The target was a bacterial plasmid pRiA4b Orf3-like domain-containing protein.

Target sequence: MKNQIFKFRVSIDKRIYRVLEVKGGMSLYKFAETITKAYDFYFDHCFGFFNVTQGNIFDSEEVYELFTDLEDCESTPGAKGVKKEYVSAVFHPGKKMTFYFDYGDDWHFLTECLEVNEPNSQKKYPQVVEAKGKIEQYPIYDDEDEEDFDDDAFEEAINQR

Starting minibinder sequence: QFFFYNISDFRYLFRLYRYINRRSRRRGRSRKLRRYSIKFEDLFKRFKRELKNGNPPPEDLIEAFERLFLRFLEFRRQ

In silico complex, binder last:
Amino acid sequence: MKNQIFKFRVSIDKRIYRVLEVKGGMSLYKFAETITKAYDFYFDHCFGFFNVTQGNIFDSEEVYELFTDLEDCESTPGAKGVKKEYVSAVFHPGKKMTFYFDYGDDWHFLTECLEVNEPNSQKKYPQVVEAKGKIEQYPIYDDEDEEDFDDDAFEEAINQR
Amino acid sequence: QFFFYNISDFRYLFRLYRYINRRSRRRGRSRKLRRYSIKFEDLFKRFKRELKNGNPPPEDLIEAFERLFLRFLEFRRQ
């Protein structure tokens, strides 16, 4: 299984997705990095894989989360880490999980294992085999233009507490 | 005071979080800025869990947000 190729569709919605091929021995940590690269996101936030794919992902009972691998951060009870868990141990054809990225901006990617195949010796893995749609990690919003943060207002609010 | 603190603190910290990430993107990301981002995300996770359970955030969580943010402001001024 670790040398087999797992094919995934990783989507934000029906219009925006990537189809990836990765080795079954890839860690969930590297899989997360591969997904962000496929979307041209910086790999700059915490993340996890959650079995709930509709509704509140924090109701999930099967959870693989970066926080579990980090010192000085709170682990979700029952969650496993991402650095020692492999794609082939977690996924099989038809299995879906939510890849949740950035606990501030709340990016949700539906991650579906489509099939498992033998490797093609002429290909390098991981690779993106299909890409549809584009989305920006850090768009500029009309009400959040380049204004500096008001340090004085924050310090005043804290002092009034 | 539960709803006031949850809403005001969350919106303010969320704006700061987005400001940090945009500034890091434009200037390249330092390892120190990434450490602040990880710590804020840990606190956001704890905060979201308390909200999901219907609990007010514990005072030590609020104090942790305040301390982390003040240390970030001090770092930013350098």

All structures were predicted, and every binding outcome was computed from their interfaces rather than measured.

## Design 1

The starting binder, serving as the reference, received R18→V, R29→W, E41→T and I62→V. R18 and R29 had formed salt bridges with target E144 and D44, E41 had hydrogen-bonded to target H45, C46 and Y103, and I62 had grazed target R161. The predicted binding outlook was strongly negative. No reliable pose emerged, leaving the responsible mutation unidentified.

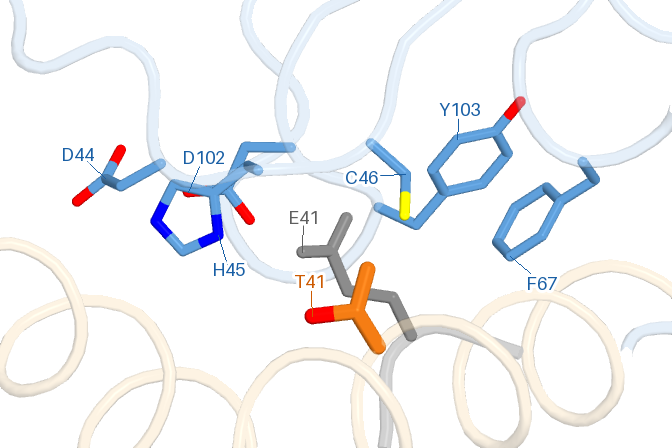
E41→T overlaid on the reference pose near target H45, C46 and Y103, with the old side chain gray, the new one orange and target residues blue. Here and below, any dashes link polar atoms that lie close in one sampled model; the text goes by what most predictions agree on, which may be fewer bonds.

## Design 2

Y17→A and R49→K were combined. Y17, in helix 1, had hydrogen-bonded to target H45 and D102, while R49 had paired with target E74. Predicted affinity fell sharply, and the binder could not be placed confidently. Lysine preserves the charge, so losing the tyrosine's ring and hydroxyl was the likelier cause.

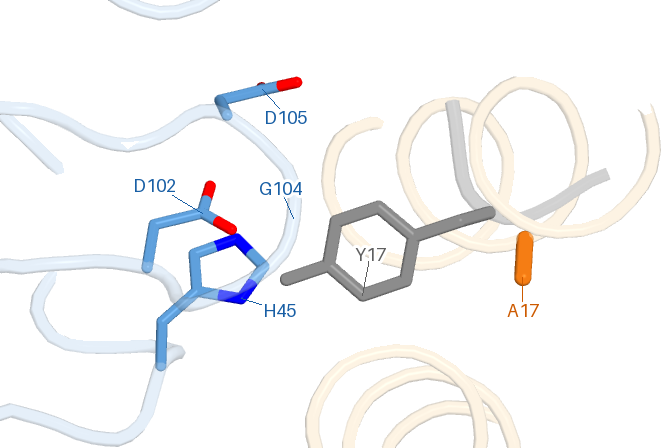
Y17→A overlaid on the reference pose near target H45, D102 and G104.

## Design 3

The mutations were D9→F, I38→S and R76→Y. D9 had lacked a steady partner, I38 in helix 2 had rested against target C46 and L70, and R76 had paired with target D151. The changes seemed to hurt modelled binding badly. The pose was uncertain; losing a hydrophobic contact or a charge pair may have contributed.

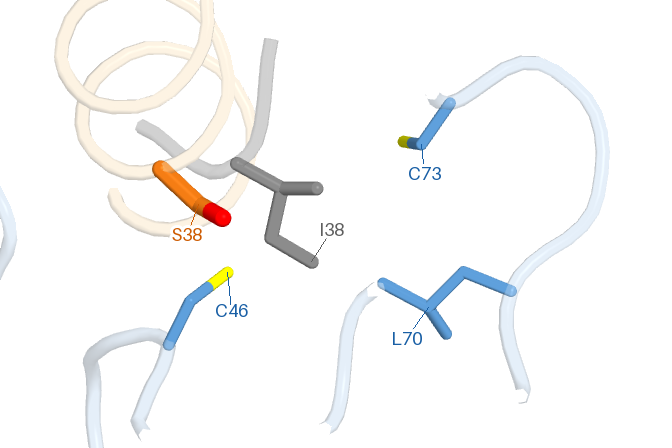
I38→S overlaid on the reference pose near target C46, L70 and C73.

## Design 4

This design carried Y5→F, R22→K and K52→L. Y5 had touched target R161, R22 had hydrogen-bonded to the target P139 backbone, and K52 had paired with target D59. The set appeared highly detrimental to predicted binding. No dependable complex was obtained. Removing the charge of K52, the least conservative change, was one possible cause.

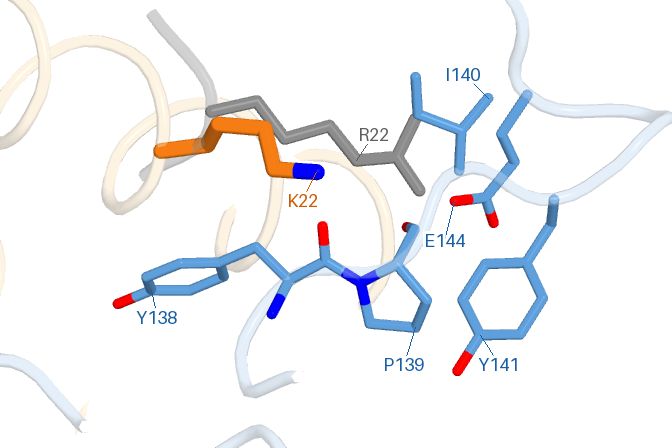
R22→K overlaid on the reference pose near target Y138, P139 and E144.

## Design 5

Y19→W, R26→L and D42→Y were introduced. Y19 had lain against target F149, R26 had paired with target E146, and D42 had contacted target F67, C73 and the E74 backbone. The binder was predicted to be on par with the reference, which was retained. W19 and Y42 preserved the old contacts and Y42 added packing against target E74, perhaps offsetting the salt bridges lost at binder positions 26 and 46.

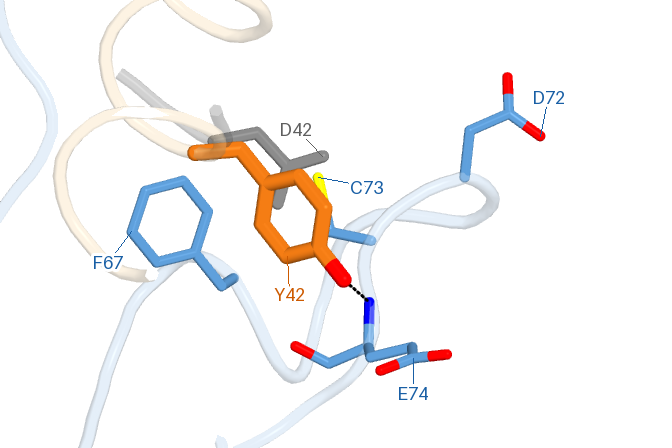
D42→Y beside target F67, C73 and E74.

## Design 6

R25→Y, E41→Y and K48→M were made together. R25 had touched target Y42 and Y138, E41 had sat against target H45, C46 and Y103, and K48 had made polar contacts with target Y100, Y103 and D106. The variant was predicted to bind far worse, and its placement was unreliable. Methionine cannot reproduce lysine's polar bonds, and tyrosine may have crowded position 41.

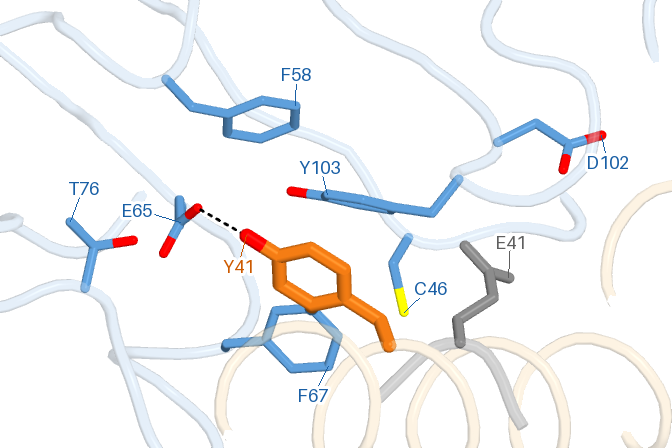
E41→Y with target C46, F67, D102 and Y103.

## Design 7

R18→A was paired with F44→Y. R18 had contacted target Y141 and E144, whereas F44 had only brushed target Y103. The computed binding outlook was negative. Without a trustworthy pose, the effects of shortening one side chain and adding a hydroxyl to the other could not be separated.

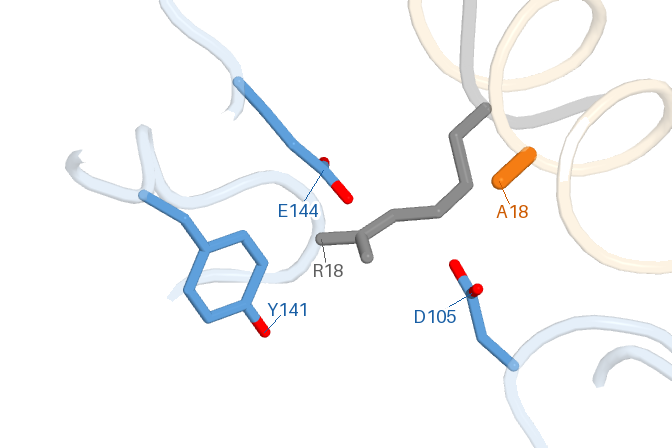
R18→A overlaid on the reference pose near target D105, Y141 and E144.

## Design 8

The mutations were F14→Y, R18→K, R46→L and F69→W. F14 had lain against target G104, R18 and R46 had paired with target E144 and E74, and F69 in helix 3 had contacted target F149 and F154. Predicted affinity dropped steeply, with no well-defined pose. Enlarging the aromatic residues or removing the charge of R46 could have been responsible.

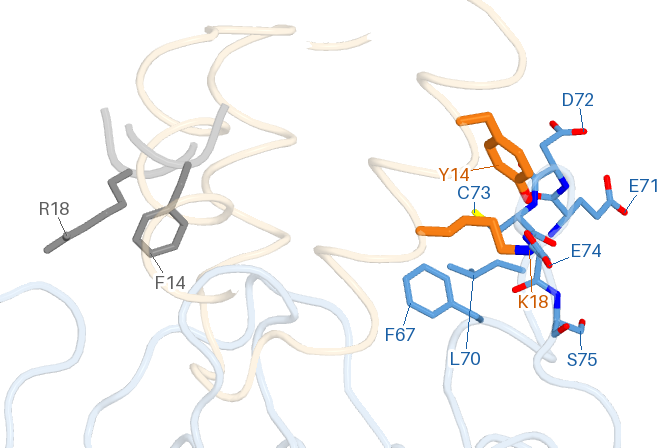
R18→K and F14→Y overlaid on the reference pose, with target F67 and L70 through S75.

## Design 9

N21→D, D42→N and L51→V were combined. N21 had touched target Y138, D42 had contacted target F67, C73 and E74, and L51 had made no lasting contact. The changes seemed to help predicted binding, and this design became the reference. D21 hydrogen-bonded to target H45, although it lay near acidic target D105. N42 kept the backbone hydrogen bond to target E74 while shedding a negative charge beside it. Either could explain the gain.

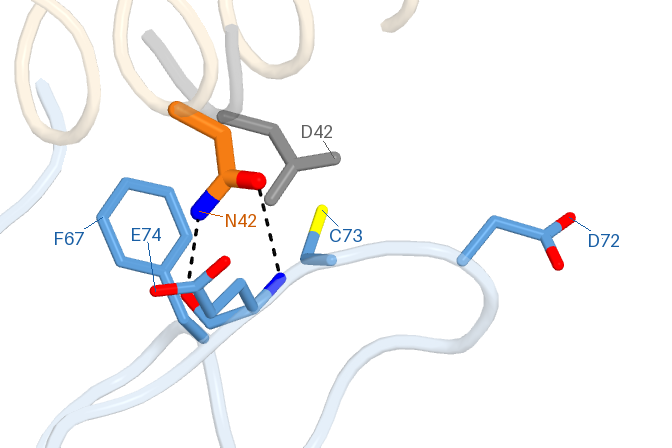
D42→N beside target F67, C73 and E74.

## Design 10

This design carried R25→W, K45→V and K48→V. In the reference, R25, K45 and K48 had formed salt bridges with target D105, E65 and D106, respectively. The set appeared detrimental to modelled binding. W25 touched target D44, V45 still met target F67 and Y103, and V48 only skimmed target F58. Removing three positive charges facing an acidic surface probably outweighed the new packing.

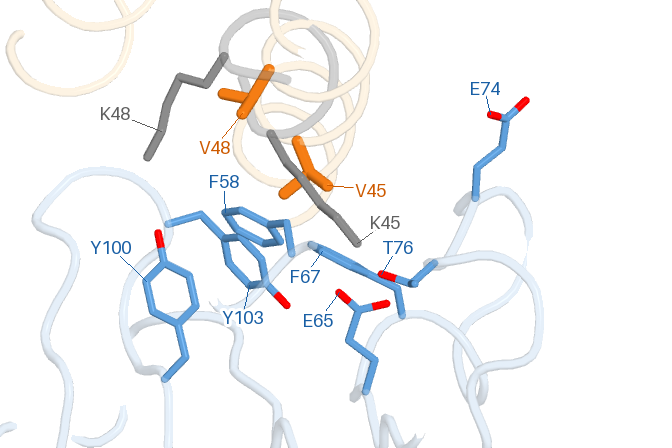
K45→V and K48→V near target F58, E65, F67 and Y103.

## Design 11

R22→N, N42→S, K45→Y and E66→N were introduced. R22 had touched target E146, N42 had contacted target F67, C73 and E74, and K45 and E66 had paired with target E65 and R161. The result was predicted to be a poorer binder than the reference. Y45 reached target F58, but both salt bridges disappeared and the pose shifted, separating binder I38 from target L70. These combined losses plausibly explained the decline.

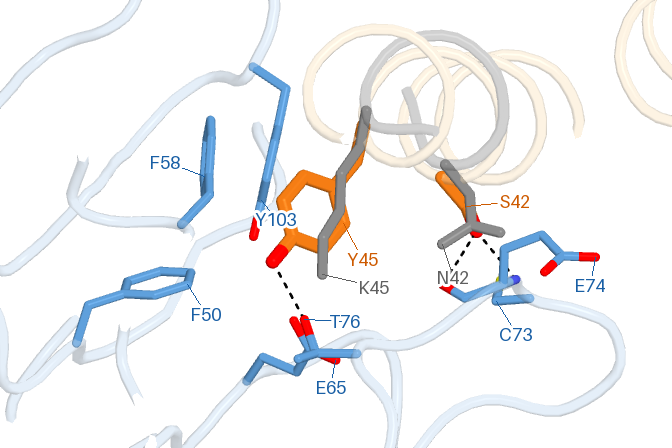
K45→Y and N42→S near target F58, E65, C73 and E74.

## Design 12

The mutations were Y12→W, R18→H, R34→H and K48→P. Y12 had rested on target F154, R18 and R34 had made little contact, and K48 had bonded to target Y103 and D106. The variant was predicted to bind much worse, and no convincing complex formed. Proline was the leading suspect, since it removes the lysine's bonds and can disrupt helix 2.

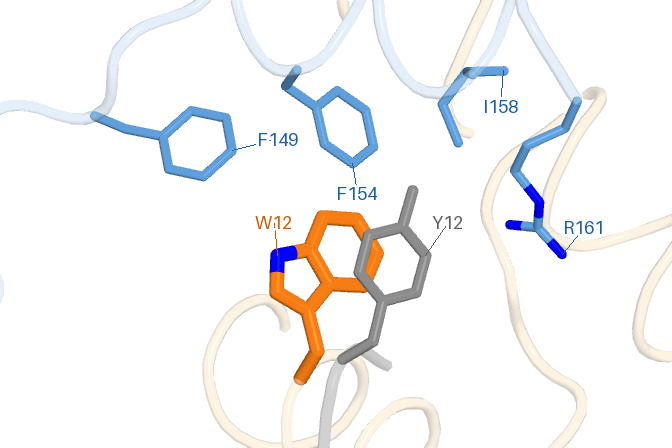
Y12→W overlaid on the reference pose near target F149, F154 and I158.

## Design 13

Y12→K accompanied E41→A. Y12 had touched target F154; E41 had hydrogen-bonded to target H45, C46 and Y103 while lying near acidic target D102. The predicted binding outlook was neutral, and the reference stood. K12 lacked a steady partner, A41 contacted target C46 and F67, and the pose shifted, pairing binder E59 with target R161. New contacts and reduced repulsion may have compensated for the lost hydrogen bonds.

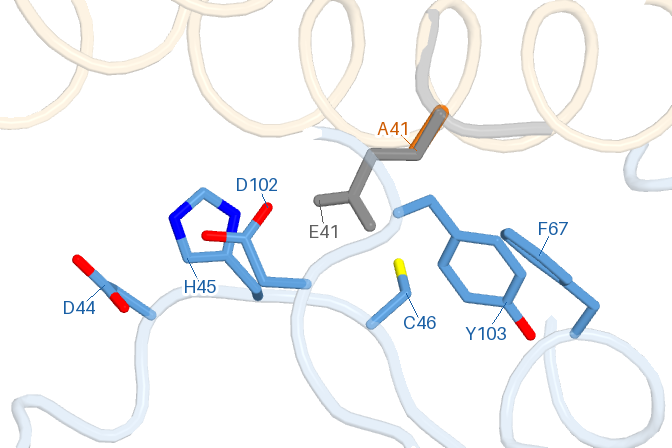
E41→A near target H45, C46, F67 and D102.

## Design 14

Y19→E and K45→M were combined. Y19 had contacted target F149 and D151, while K45 had lain against target F67 and Y103 and bonded to target E65 and T76. Predicted affinity rose, making this the new reference. M45 fitted against target F67, S75 and Y103, suggesting that a flexible nonpolar chain suited this aromatic patch. E19 retained target F149 but approached acidic target E146. Binder R15 also engaged target E146, E147 and F149, so the gain could have come from either site.

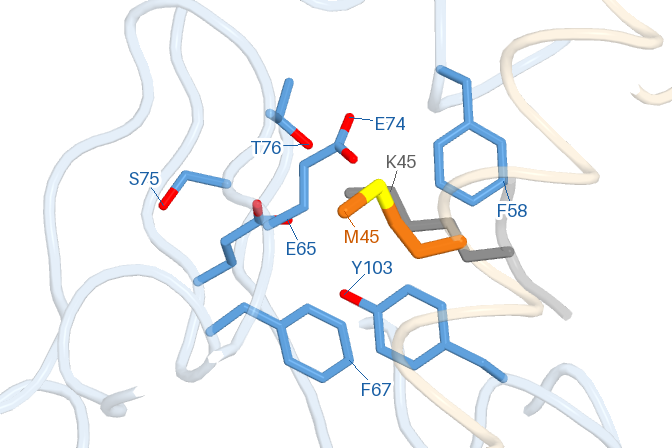
K45→M beside target F67, S75 and Y103.

## Design 15

This design carried R18→K, G28→P, R35→K and K39→Q. R18 had paired with target E146, K39 had hydrogen-bonded to the target D72 backbone, and G28 and R35 had lacked steady partners. The changes seemed to help computed binding and were carried forward. K18 paired with target D105, Q39 kept the backbone bond, and binder E19 no longer lay near target E146. Better charge placement or loop stiffening by proline may have contributed.

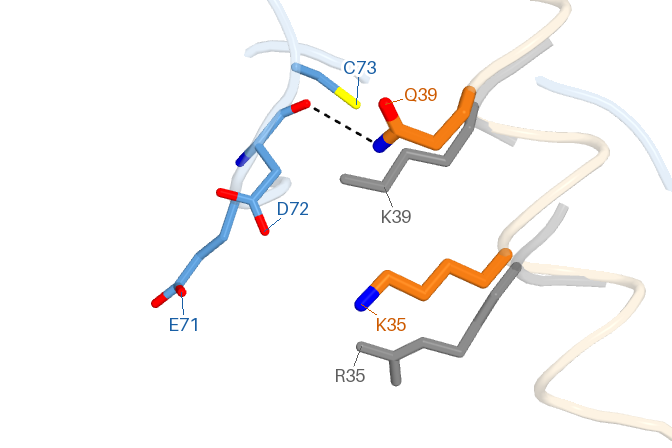
K39→Q and R35→K with target E71, D72 and C73.

## Design 16

Y17→F was paired with E50→D. Y17 had hydrogen-bonded to target H45 and D102 and touched target G104; E50 had made no persistent contact. The pair appeared detrimental to predicted binding and was not kept. F17 lost its contacts, D50 lay near acidic target E74, and the pose shifted. Together with design 2, this suggested that the tyrosine hydroxyl anchored helix 1, although neither design isolated it.

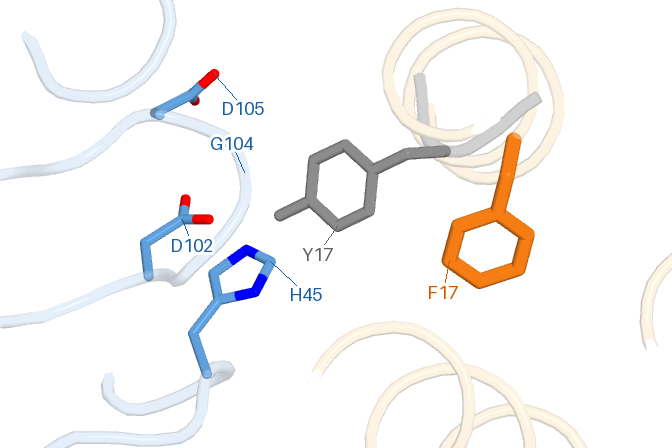
Y17→F near target H45, D102 and G104.

## Final design

Design 15 was the best overall, with a confidently modelled interface and far better predicted binding than the starting binder. It retained Y19→E, N21→D, D42→N, K45→M, L51→V, R18→K, G28→P, R35→K and K39→Q.

Final sequence: QFFFYNISDFRYLFRLYKEIDRRSRRRPRSRKLRKYSIQFENLFMRFKREVKNGNPPPEDLIEAFERLFLRFLEFRRQ

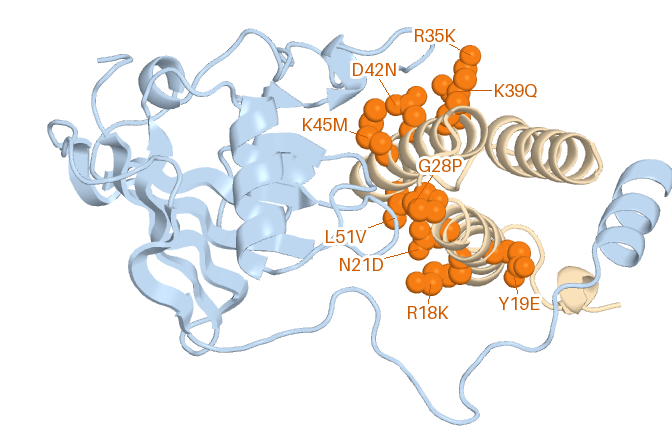
The final complex, with the target pale blue, the binder pale orange and side chains differing from the start as orange spheres.

The predictions favored hydrophobic contacts bordered by positive charges, although mutations were always tested in groups. In helix 1, they favored tyrosine at 17 for target H45 and D102, with R15 and K18 facing target E146 and D105. In helix 2, the preferred arrangement placed I38 against target C46 and L70, neutral N42 beside target E74, flexible M45 against target F67 and Y103, and R46, K48 and K52 opposite target E74, D106 and D59. Binder L16, F69 and L70 covered the hydrophobic patch at target F149, F154 and I158, flanked by salt bridges from binder E66, R76 and R77.

Binder positions 12, 19 and 41 tolerated some substitutions. The predictions argued against replacing Y17 or K48, whose loss always accompanied a decline, and more tentatively against making position 38 small and polar, introducing proline into helix 2, or removing several salt bridges at once.